Designing a nanobody against peptide chain release factor N(5)-glutamine methyltransferase

How can a binder cover exposed hydrophobic side chains while also satisfying the charged groups around them? This site on an actinomycete peptide chain release factor N(5)-glutamine methyltransferase poses that problem, because its helices and loops mix leucines and aromatic rings with arginines and glutamates.

Target sequence: MRSTTQFPWEPVTDRLRAAGCVFAAEEAALLAEVWEIRGPAQTEALIRRRIAGEPLEQVLGWAAFLGLRVRLGSGVFVPRRRTEYLALRAIARSFETPGAQILDLCTGSGAIALAVREHVPDARLIATDSDALALEWARQNLGTDVPLYLGDLYSALPPSLLGTFDVIVANAPYVPTDSIAGMPAEARDFEPTTALDGGSDGLVIHRRILADAARWLRPGGSLLIEISAAQLGTLREAFAAAGLRPHASHDPAREATVLEGTLPGEGSAR

Starting nanobody (VHH) sequence: QVQLVESGGGLVQAGGSLRLSCAASGSIKDANLVGWYRQAPGKQRELVAAILVEELILYADSVKGRFTLSRDNAKNTVYLQMNSLKPEDTAVYYCNVLKEKQYWGQGTQVTVSS

Predicted structure:
């Protein structure tokens, strides 16, 4: 539906800039899309939320992720652009095994699982998260073909899935507790703390994921996790101690670090 | 906006070769994924070969050793050299470049007769 009034580019951009939006013109362009569809009154309501500090993605109802628009809303963790690298690694691992069974652990709104499905449509995806609100959005993004389980990490899963995963991918909270105060206000004030806080060294959730990973992986399967570069040394040793052969990879453009751990196969890993 | 134009498809006898090209109207150097998908009649579109970030190159098992993916960043062109073609390779082949969104070509038909 086309509005008969033109989108007020300069006034909206100025309001966003005054509120501290670094990319005010780019944000205004996305709000102009909303104006053309929903009109001035609804768009003004969105601008006010943005000016009050809500993440643009929550205001718009979607986040850009590997060329997809992942639907989400208020109070839901916004997928990070650096996590696109984790998703690309998951796509590669999933593609290596025809019909691979993939667990997206801590799926949030389903961004990683959605990206894997887009590129590896024969993958058998399963996703879980402890945040019920996030899983409502994951359902919308993933449709009914991907089983979603509400619960704490692996405890959400039916025991019949033990030992069946070719790939487990996880973007777990890894911000050290004392570092949360220094995060952008958008994350600190509008996303759930449980999606950010990884404990004192940022690795509490990662250690829990690692502790049981070997039981859920098929022989030759891999665990893929996103970490900060500073955490690599500690987790590499923990992966090896858990029986997972570690391999770290980096994307300098995204400043992203992924640690992969492969469970030994029965001599047929190729 | 990036436009993709495929070429090089056609009819070939089993055991033959074809070279597909995909010319992009914009840069492909820093794309998240550059590669080829194919779709046979009645089948889902499937990834055939792709270059991901860090020069990671993936091939479907069905084409490993027979197909070679390459690119020329200066010409914004990606190539698929297809050797030892089989009737099972018959499909429409689509170029794909993943940047801020997915860009798709219109497709080029490859038909392999027995």
């Amino acid at each position: 539906m086309r509005s008969t009034t033109q989108f007020p580019w300069e006034p909206v951009t100025d309001r966003l800039r005054a509120a501290g939006c670094v990319f005010a013109a780019e944000e205004a362009a996305l709000l102009a899309e909303v104006w053309e569809i929903r009109g001035p009154a609804q768009t003004e309501a969105l601008i006010r939320r943005r000016i009050a500090g809500e993440p643009l993605e929550q205001v718009l109802g979607w986040a850009a992720f590997l060329g997809l628009r992942v639907r989400l809303g208020s109070g839901v963790f916004v997928p990070r652009r650096r996590t696109e690298y984790l998703a690309l690694r998951a796509i590669a691992r999933s593609f290596e095994t025809p019909g691979a069974q993939i667990l997206d652990l801590c799926t949030g709104s389903g961004a990683i699982a959605l990206a894997v499905r887009e590129h590896v449509p024969d993958a058998r995806l399963i996703a879980t998260d402890s945040d019920a609100l996030a899983l409502e959005w994951a359902r919308q993004n993933l449709g009914t073909d991907v089983p979603l389980y509400l619960g704490d990490l692996y405890s959400a899963l039916p025991p019949s899935l033990l030992g069946t995963f070719d790939v487990i991918v996880a973007n777990a909270p890894y911000v050290p507790t004392d570092s949360i105060a220094g995060m952008p206000a958008e994350a600190r004030d509008f996303e759930p703390t449980t999606a950010l806080d990884g404990g004192s060294d940022g690795l509490v959730i990662h250690r829990r994921i690692l502790a049981d990973a070997a039981r859920w992986l098929r022989p030759g399967g891999s665990l893929l996790i996103e970490i900060s570069a500073a955490q690599l040394g500690t987790l590499r040793e923990a992966f090896a101690a858990a029986g997972l052969r570690p391999h770290a990879s980096h994307d300098p453009a995204r400043e992203a670090t992924v640690l992969e751990g492969t469970l030994p196969g029965e001599g047929s890993a190729r | 906006q990036v436009q993709l134009v495929e070429s090089g498809g056609g009819l070939v006898q089993a055991g033959g070769s074809l070279r597909l090209s995909c010319a992009a109207s914009g840069s492909i150097k820093d794309a998240n994924l550059v590669g080829w998908y194919r779709q046979a009649p009645g089948k889902q579109r499937e990834l055939v070969a792709a270059i991901l970030v860090e020069e990671l190159i993936l091939y479907a098992d069905s084409v490993k050793g027979r197909f070679t993916l390459s690119r020329d960043n200066a010409k914004n062109t990606v190539y698929l050299q297809m050797n030892s073609l089989k009737p099972e390779d018959t499909a429409v082949y689509y170029c794909n470049v993943l940047k801020e969104k997915q860009y798709w070509g219109q497709g080029t038909q490859v038909t392999v007769s027995s």

Every structure and binding effect described here is computed rather than measured. Numbering is sequential along each chain and follows no antibody scheme. Each trial mutates the incumbent, the best binder so far, beginning with the starting nanobody.

1. Binder Leu56 in CDR2 grazes target Arg89 and Ala92, while binder Leu98 in CDR3 rests on target Leu66. Could L56Y+L98Y cost the binder some grip? Prediction: yes, the grip loosens greatly. The binder adopts a different pose, with Tyr56 on target Tyr85 and Leu88. Its Tyr98 lies against target Phe95 and Val120 to Asp122, hydrogen bonding to Asp122. The larger rings may not fit the original arrangement.

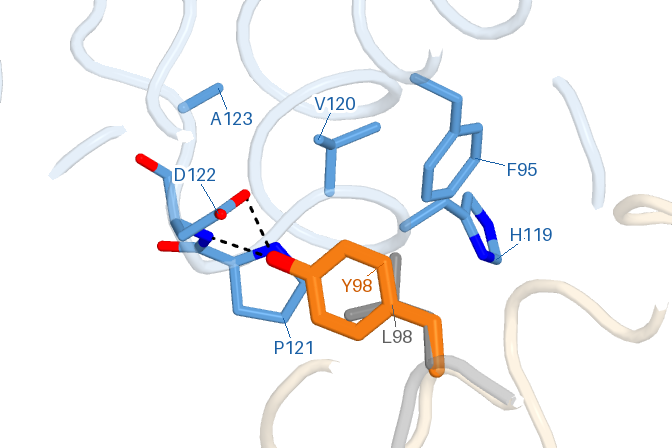
L98Y near target Phe95, Pro121 and Asp122, with the old binder laid onto the new pose (old side chain gray, new orange, target residues blue). Only one of the repeated predictions is pictured each time, with dashes for its possible hydrogen bonds; a bond that most other predictions lack is treated as absent in the text.

2. In CDR2, Glu54 packs against target Tyr85 and hydrogen bonds to it and to the target's His250 backbone; binder Tyr59 brushes target Phe95. Is E54I+Y59W a tighter or a looser binder than the incumbent? Prediction: much looser. Ile54 keeps the packing, but its hydrocarbon side chain cannot hydrogen bond, and Trp59 stays marginal. The lost bonds are one possible cause, though the tryptophan may also contribute.

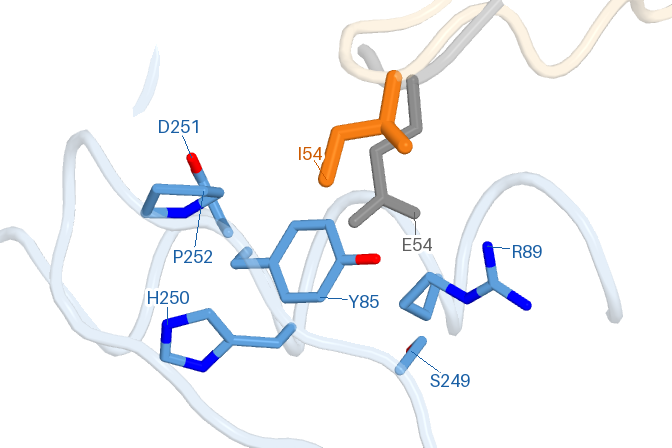
E54I beside target Tyr85, Arg89 and His250.

3. Binder Val53 in CDR2 sits on target Tyr85 and Leu88, and binder Leu56 scarcely reaches target Arg89 and Ala92. Would V53L+L56K outcompete the incumbent? Prediction: yes, plausibly it would, and it becomes the incumbent. Leu53 keeps the same partners and Lys56 forms a salt bridge with target Glu96, although binder Glu54 lets go of Tyr85. Fuller hydrophobic packing, the new charge pair or both could explain the gain.

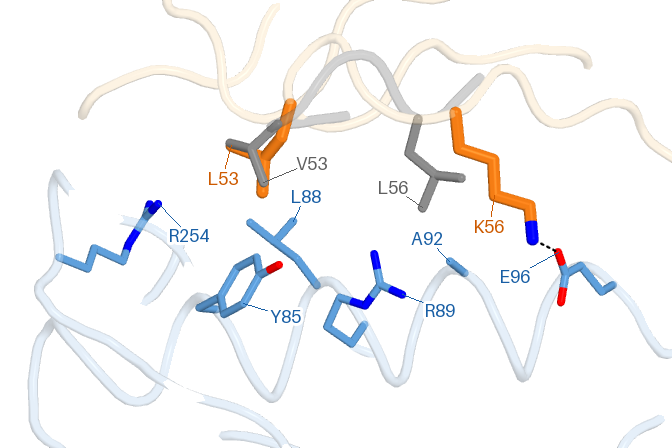
V53L+L56K with target Tyr85, Leu88 and Glu96.

4. Binder Leu33 in CDR1 lightly touches target His119, while binder Leu53 covers target Tyr85 and Leu88. Does L33Y+L53N still hold onto the target as well as before? Prediction: no, it holds on far less well. No reliable pose emerges, so the new contacts are unknown. Polar asparagine may suit the hydrophobic patch poorly, or tyrosine may crowd position 33.

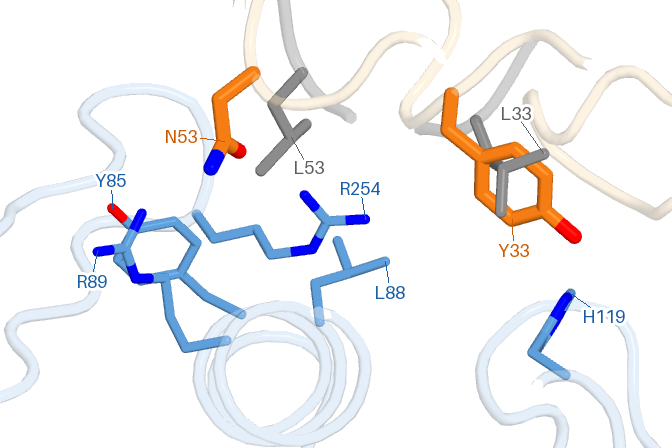
L33Y+L53N laid onto the earlier design's pose, near target Tyr85, Leu88 and His119.

5. Binder Asn32 in CDR1 meets target Leu66 and Leu88 and hydrogen bonds to target Arg254. In CDR2, Leu58 lies across target Ala92, Phe95 and Glu96. Could N32W+L58V weaken the grip? Prediction: yes, severely. The variant cannot be placed on the target with confidence. Tryptophan may be too bulky and valine too short, but their effects cannot be separated.

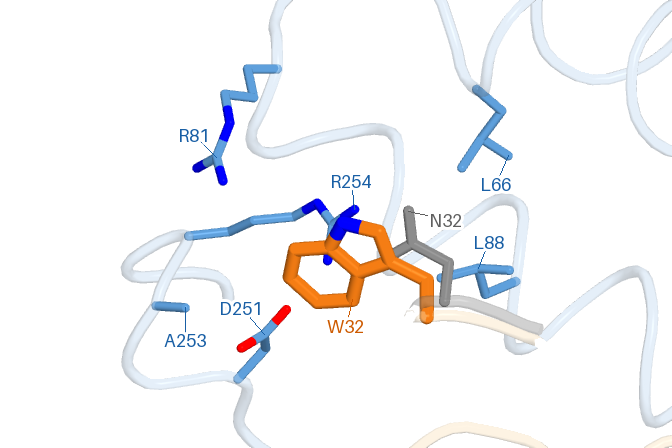
N32W laid onto the earlier design's pose, near target Leu66, Leu88 and Arg254.

6. Binder Asn32 hydrogen bonds to target Arg254, and both it and binder Leu52 in CDR2 touch target Leu88. Relative to the incumbent, is N32D+L52I tighter or looser? Prediction: tighter, and both mutations are carried forward. Asp32 leaves target Leu66 but stays on Leu88 and forms a salt bridge with Arg254, while Ile52 spans target Leu88 and Ala92. A carboxylate complements arginine's positive charge, and isoleucine's branching may fit the helix better; either could help.

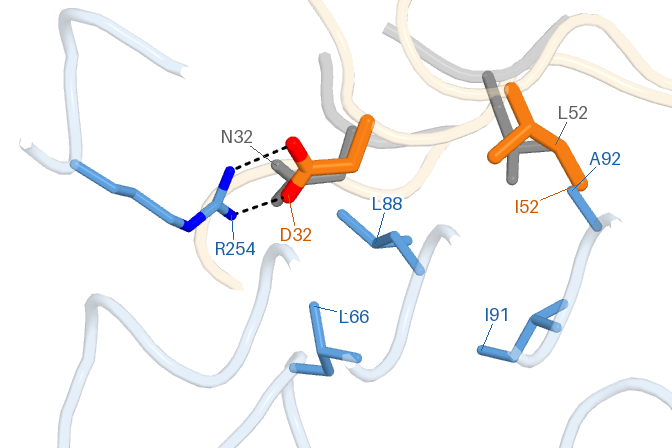
N32D+L52I with target Leu88, Ala92 and Arg254.

7. Binder Leu58 contacts target Ala92, Phe95 and Glu96, whereas Glu100 in CDR3 only skims target Gly67. Would L58V+E100Y beat the incumbent to the target? Prediction: no, plausibly it would lose. Val58 retains only Phe95, and Tyr100 gains no firm contact. Binder Ile52 trades target Leu88 for Phe95, which binder Ala60 releases. Valine probably has too little reach to cover this stretch of helix.

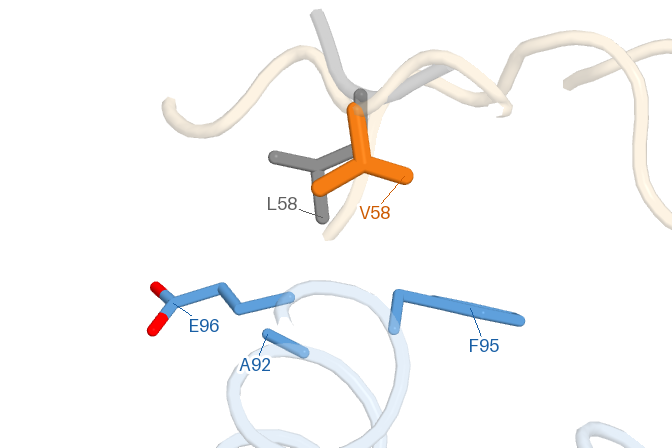
L58V beside target Ala92, Phe95 and Glu96.

8. Binder Asp30 in CDR1 has no steady partner, binder Leu58 covers target Ala92, Phe95 and Glu96, and Lys101 in CDR3 grazes target Gly67. Does D30G+L58F+K101N hold on as well as the incumbent? Prediction: yes, and even better, so it takes over. Phe58 lies on Ala92 and Phe95, while Gly30 and Asn101 stay peripheral. Binder Tyr37 gains packing against target His119, binder Ile52 reaches target Ile91, and binder Arg45 hydrogen bonds to the target's Glu118 backbone. Binder Ala60 and Asp61 leave target Phe95 and Pro98, respectively. The binder may be seated better, but no single mutation can take the credit.

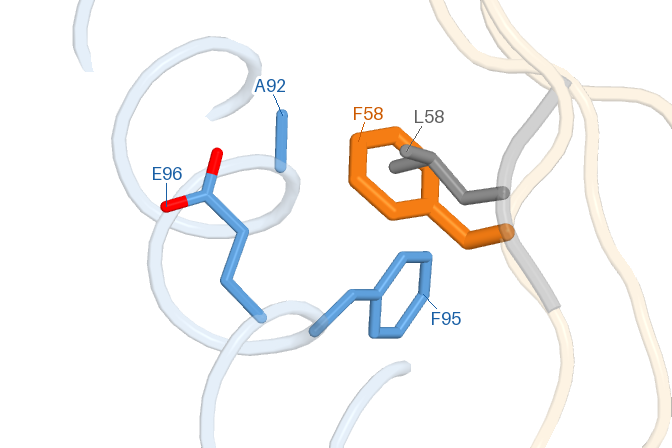
L58F beside target Ala92, Phe95 and Glu96.

9. Binder Ile52 now nestles among target Leu88, Ile91, Ala92 and Phe95, sharing Ala92 and Phe95 with binder Phe58. Could I52P+F58M cost some grip? Prediction: yes, a great deal. Pro52 touches only Ala92, and Met58 lies on target Phe95 and Glu96. Reduced hydrophobic coverage is a likely cause, and proline may also distort the CDR2 backbone.

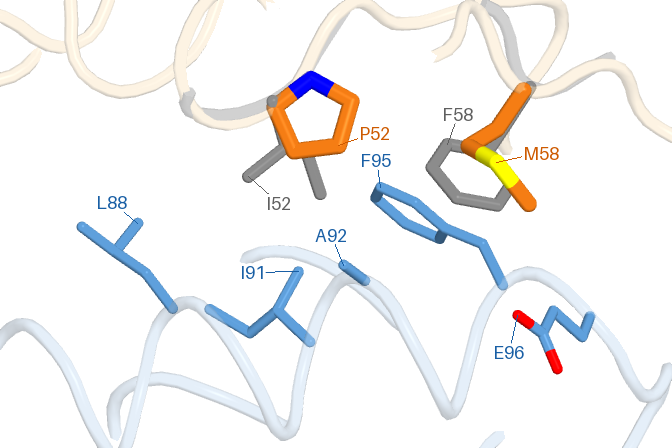
I52P+F58M with target Leu88, Ile91, Ala92 and Phe95.

10. Binder Ile52 and Phe58 cover that same hydrophobic patch, and binder Glu100 brushes target Gly67. Is I52V+F58L+E100W tighter or looser than the incumbent? Prediction: looser. Val52 keeps target Leu88 and Ala92 but loses Ile91 and Phe95. Leu58 adds target Glu96, and Trp100 meets target Arg81. Hydrogen bonds from the binder's framework to target Glu118 and His119 disappear. The shorter valine and those lost bonds may outweigh the new packing.

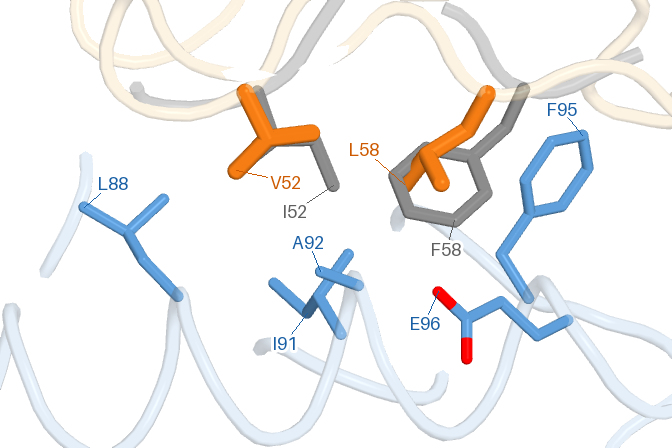
I52V+F58L with target Leu88, Ile91, Ala92 and Phe95.

11. Binder Asp32 touches target Leu88 and pairs with target Arg254, while binder Phe58 rests on target Ala92 and Phe95. Would D32E+F58L outcompete the incumbent? Prediction: no, plausibly it would lose by a wide margin. Glu32 keeps the salt bridge and Leu58 adds target Glu96, but binder Tyr37 and Trp104 lose their respective hydrogen bonds to target His119 and Glu118. The longer acid may shift the binder, though the contacts do not fully explain so large a loss.

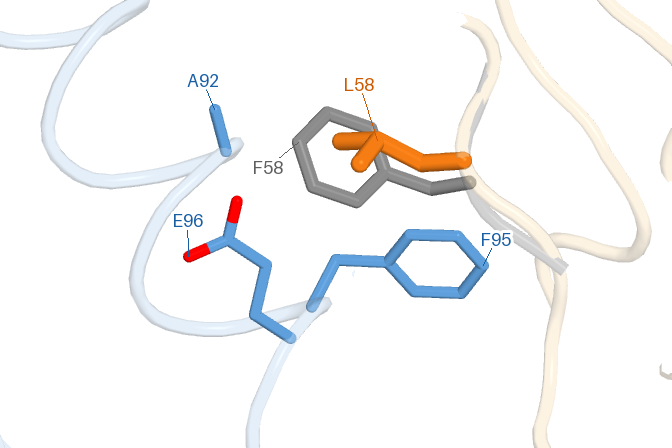
F58L beside target Ala92, Phe95 and Glu96.

12. Binder Ala50 in CDR2 sits against target Phe95. In CDR3, Gln102 touches target Gly67 and hydrogen bonds to target Glu118 and His119. Does A50F+Q102K still hold on as well? Prediction: no, far less well. Both new side chains make only glancing contact, and binder Tyr37, Arg45 and Ile52 also lose interactions. Phenylalanine may lack room, and lysine forms no salt bridge to replace the amide's hydrogen bonds, despite the nearby glutamate.

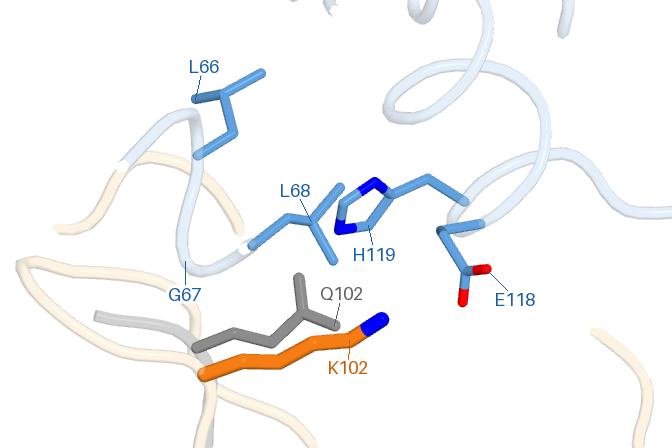
Q102K near target Gly67, Glu118 and His119.

13. Binder Leu53 covers target Tyr85 and Leu88; in CDR3, Asn96 skims target His119 and Glu100 skims target Gly67. Could L53A+N96T+E100R loosen the grip? Prediction: yes, it loosens. Ala53 loses Tyr85, Thr96 has no steady partner, and Arg100 comes close to target Arg81. Binder Gln102 also loses its hydrogen bond to target Glu118. Both thinner packing and repulsion between the arginines are plausible causes.

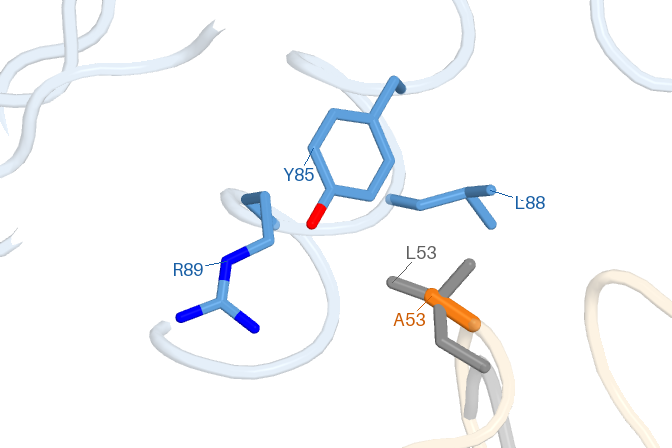
L53A beside target Tyr85, Leu88 and Arg89.

14. Binder Phe58 lies on target Ala92 and Phe95, and binder Gln102 bonds to target Glu118 and His119. Is F58L+Q102N a tighter or a looser binder? Prediction: neither; affinity roughly matches that of the incumbent, which stays. Leu58 covers the same residues plus target Glu96, and Asn102 still hydrogen bonds to Glu118, though not to His119. Unless their effects cancel, both mutations are tolerated, which points to D32E as the main liability in trial 11.

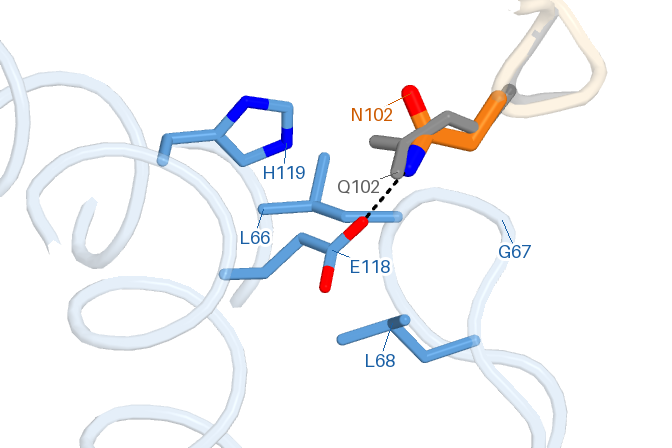
Q102N near target Gly67, Glu118 and His119.

15. Binder Leu33 now packs against target His119, which binder Asn96 just reaches. Would L33D+N96S outcompete the incumbent? Prediction: no, plausibly it would lose heavily. There is no trustworthy pose from which to read contacts. Burying a charge in place of leucine may be costly. Trial 4 also replaces Leu33 and gives a similar result, although neither trial isolates it.

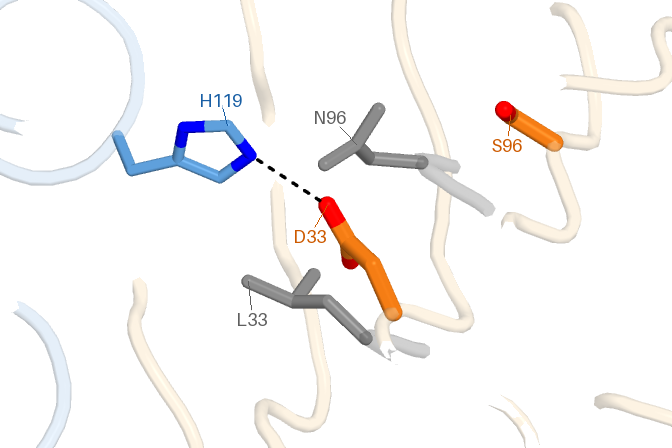
L33D+N96S near target His119.

16. Binder Glu55 in CDR2 forms a salt bridge with target Arg89, and binder Asn101 grazes target Gly67. Does E55S+N101L hold on as well as before? Prediction: yes, about as well, and the incumbent stays. Ser55 has no steady contact, Leu101 remains marginal, and binder Phe58 loses target Ala92. The salt bridge appears to contribute little, perhaps because water solvates the separated charges nearly as well.

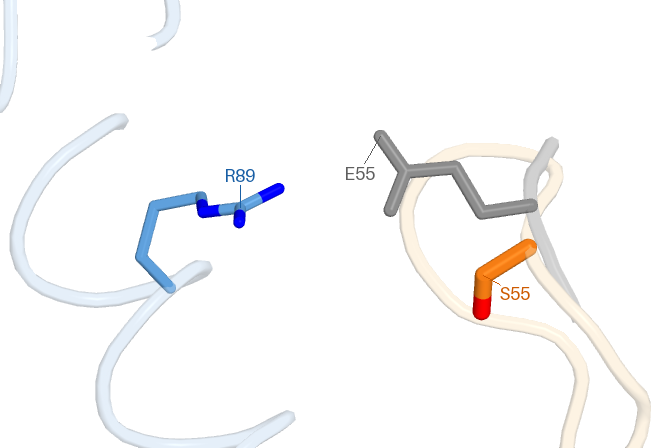
E55S near target Arg89.

17. Binder Glu55 pairs with target Arg89, while binder Leu98 rests on target Leu66. Could E55D+L98I cost some grip? Prediction: no, the grip stays much as before, and the incumbent is kept. Asp55 loses the salt bridge, again suggesting that it is dispensable. Ile98 moves onto target His119 as binder Leu33 leaves it, so one aliphatic side chain may stand in for another.

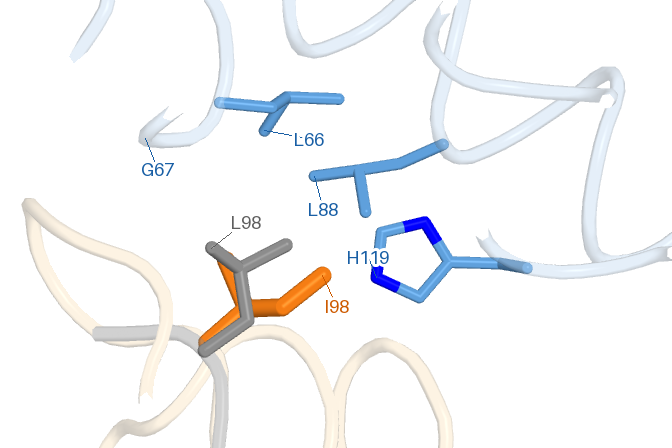
L98I near target Leu66, Leu88 and His119.

The best design overall comes from trial 8 and carries D30G+N32D+L52I+V53L+L56K+L58F+K101N. It is predicted to bind far better than the starting nanobody, with a confidently modelled interface.

Final sequence: QVQLVESGGGLVQAGGSLRLSCAASGSIKGADLVGWYRQAPGKQRELVAAIILEEKIFYADSVKGRFTLSRDNAKNTVYLQMNSLKPEDTAVYYCNVLKENQYWGQGTQVTVSS

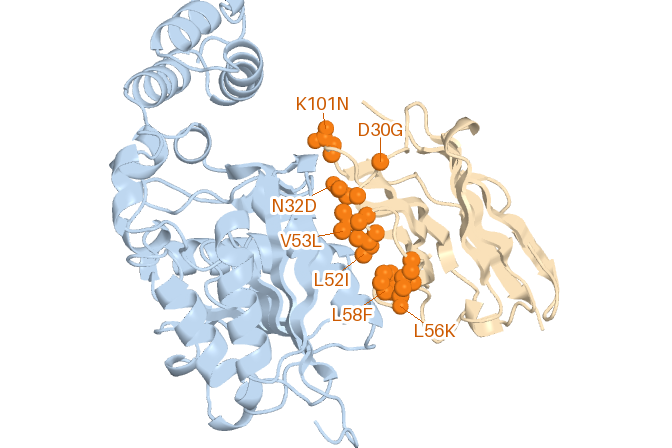
The whole final complex, with the target pale blue, the binder pale orange and side chains that differ from the start as orange spheres.

The predictions favor a binder that lays well-fitted hydrophobic side chains along target Tyr85, Leu88, Ile91, Ala92 and Phe95. On the binder, that means isoleucine at 52, leucine at 53 and phenylalanine or leucine at 58, with Leu47 and the small Ala50 against target Phe95. They also favor a short acid, aspartate, at binder position 32, facing target Arg254.

Around target Glu118 and His119, the favored binder keeps Leu33, an amide at 102 and hydrogen bonds from its framework residues Tyr37, Arg45 and Trp104. Binder positions 55 and 101 appear permissive, and 98 accepts leucine or isoleucine. Binder Lys56 arrives with a predicted gain, but its salt bridge is not among the final contacts.

The warnings are inferences, because every trial combines mutations. The predictions disfavor shrinking binder residues 52 or 53, valine at 58, lengthening the acid at 32, bulky rings at 32, 33, 50 or 98, an acid at 33, and positive charge at 100 or 102.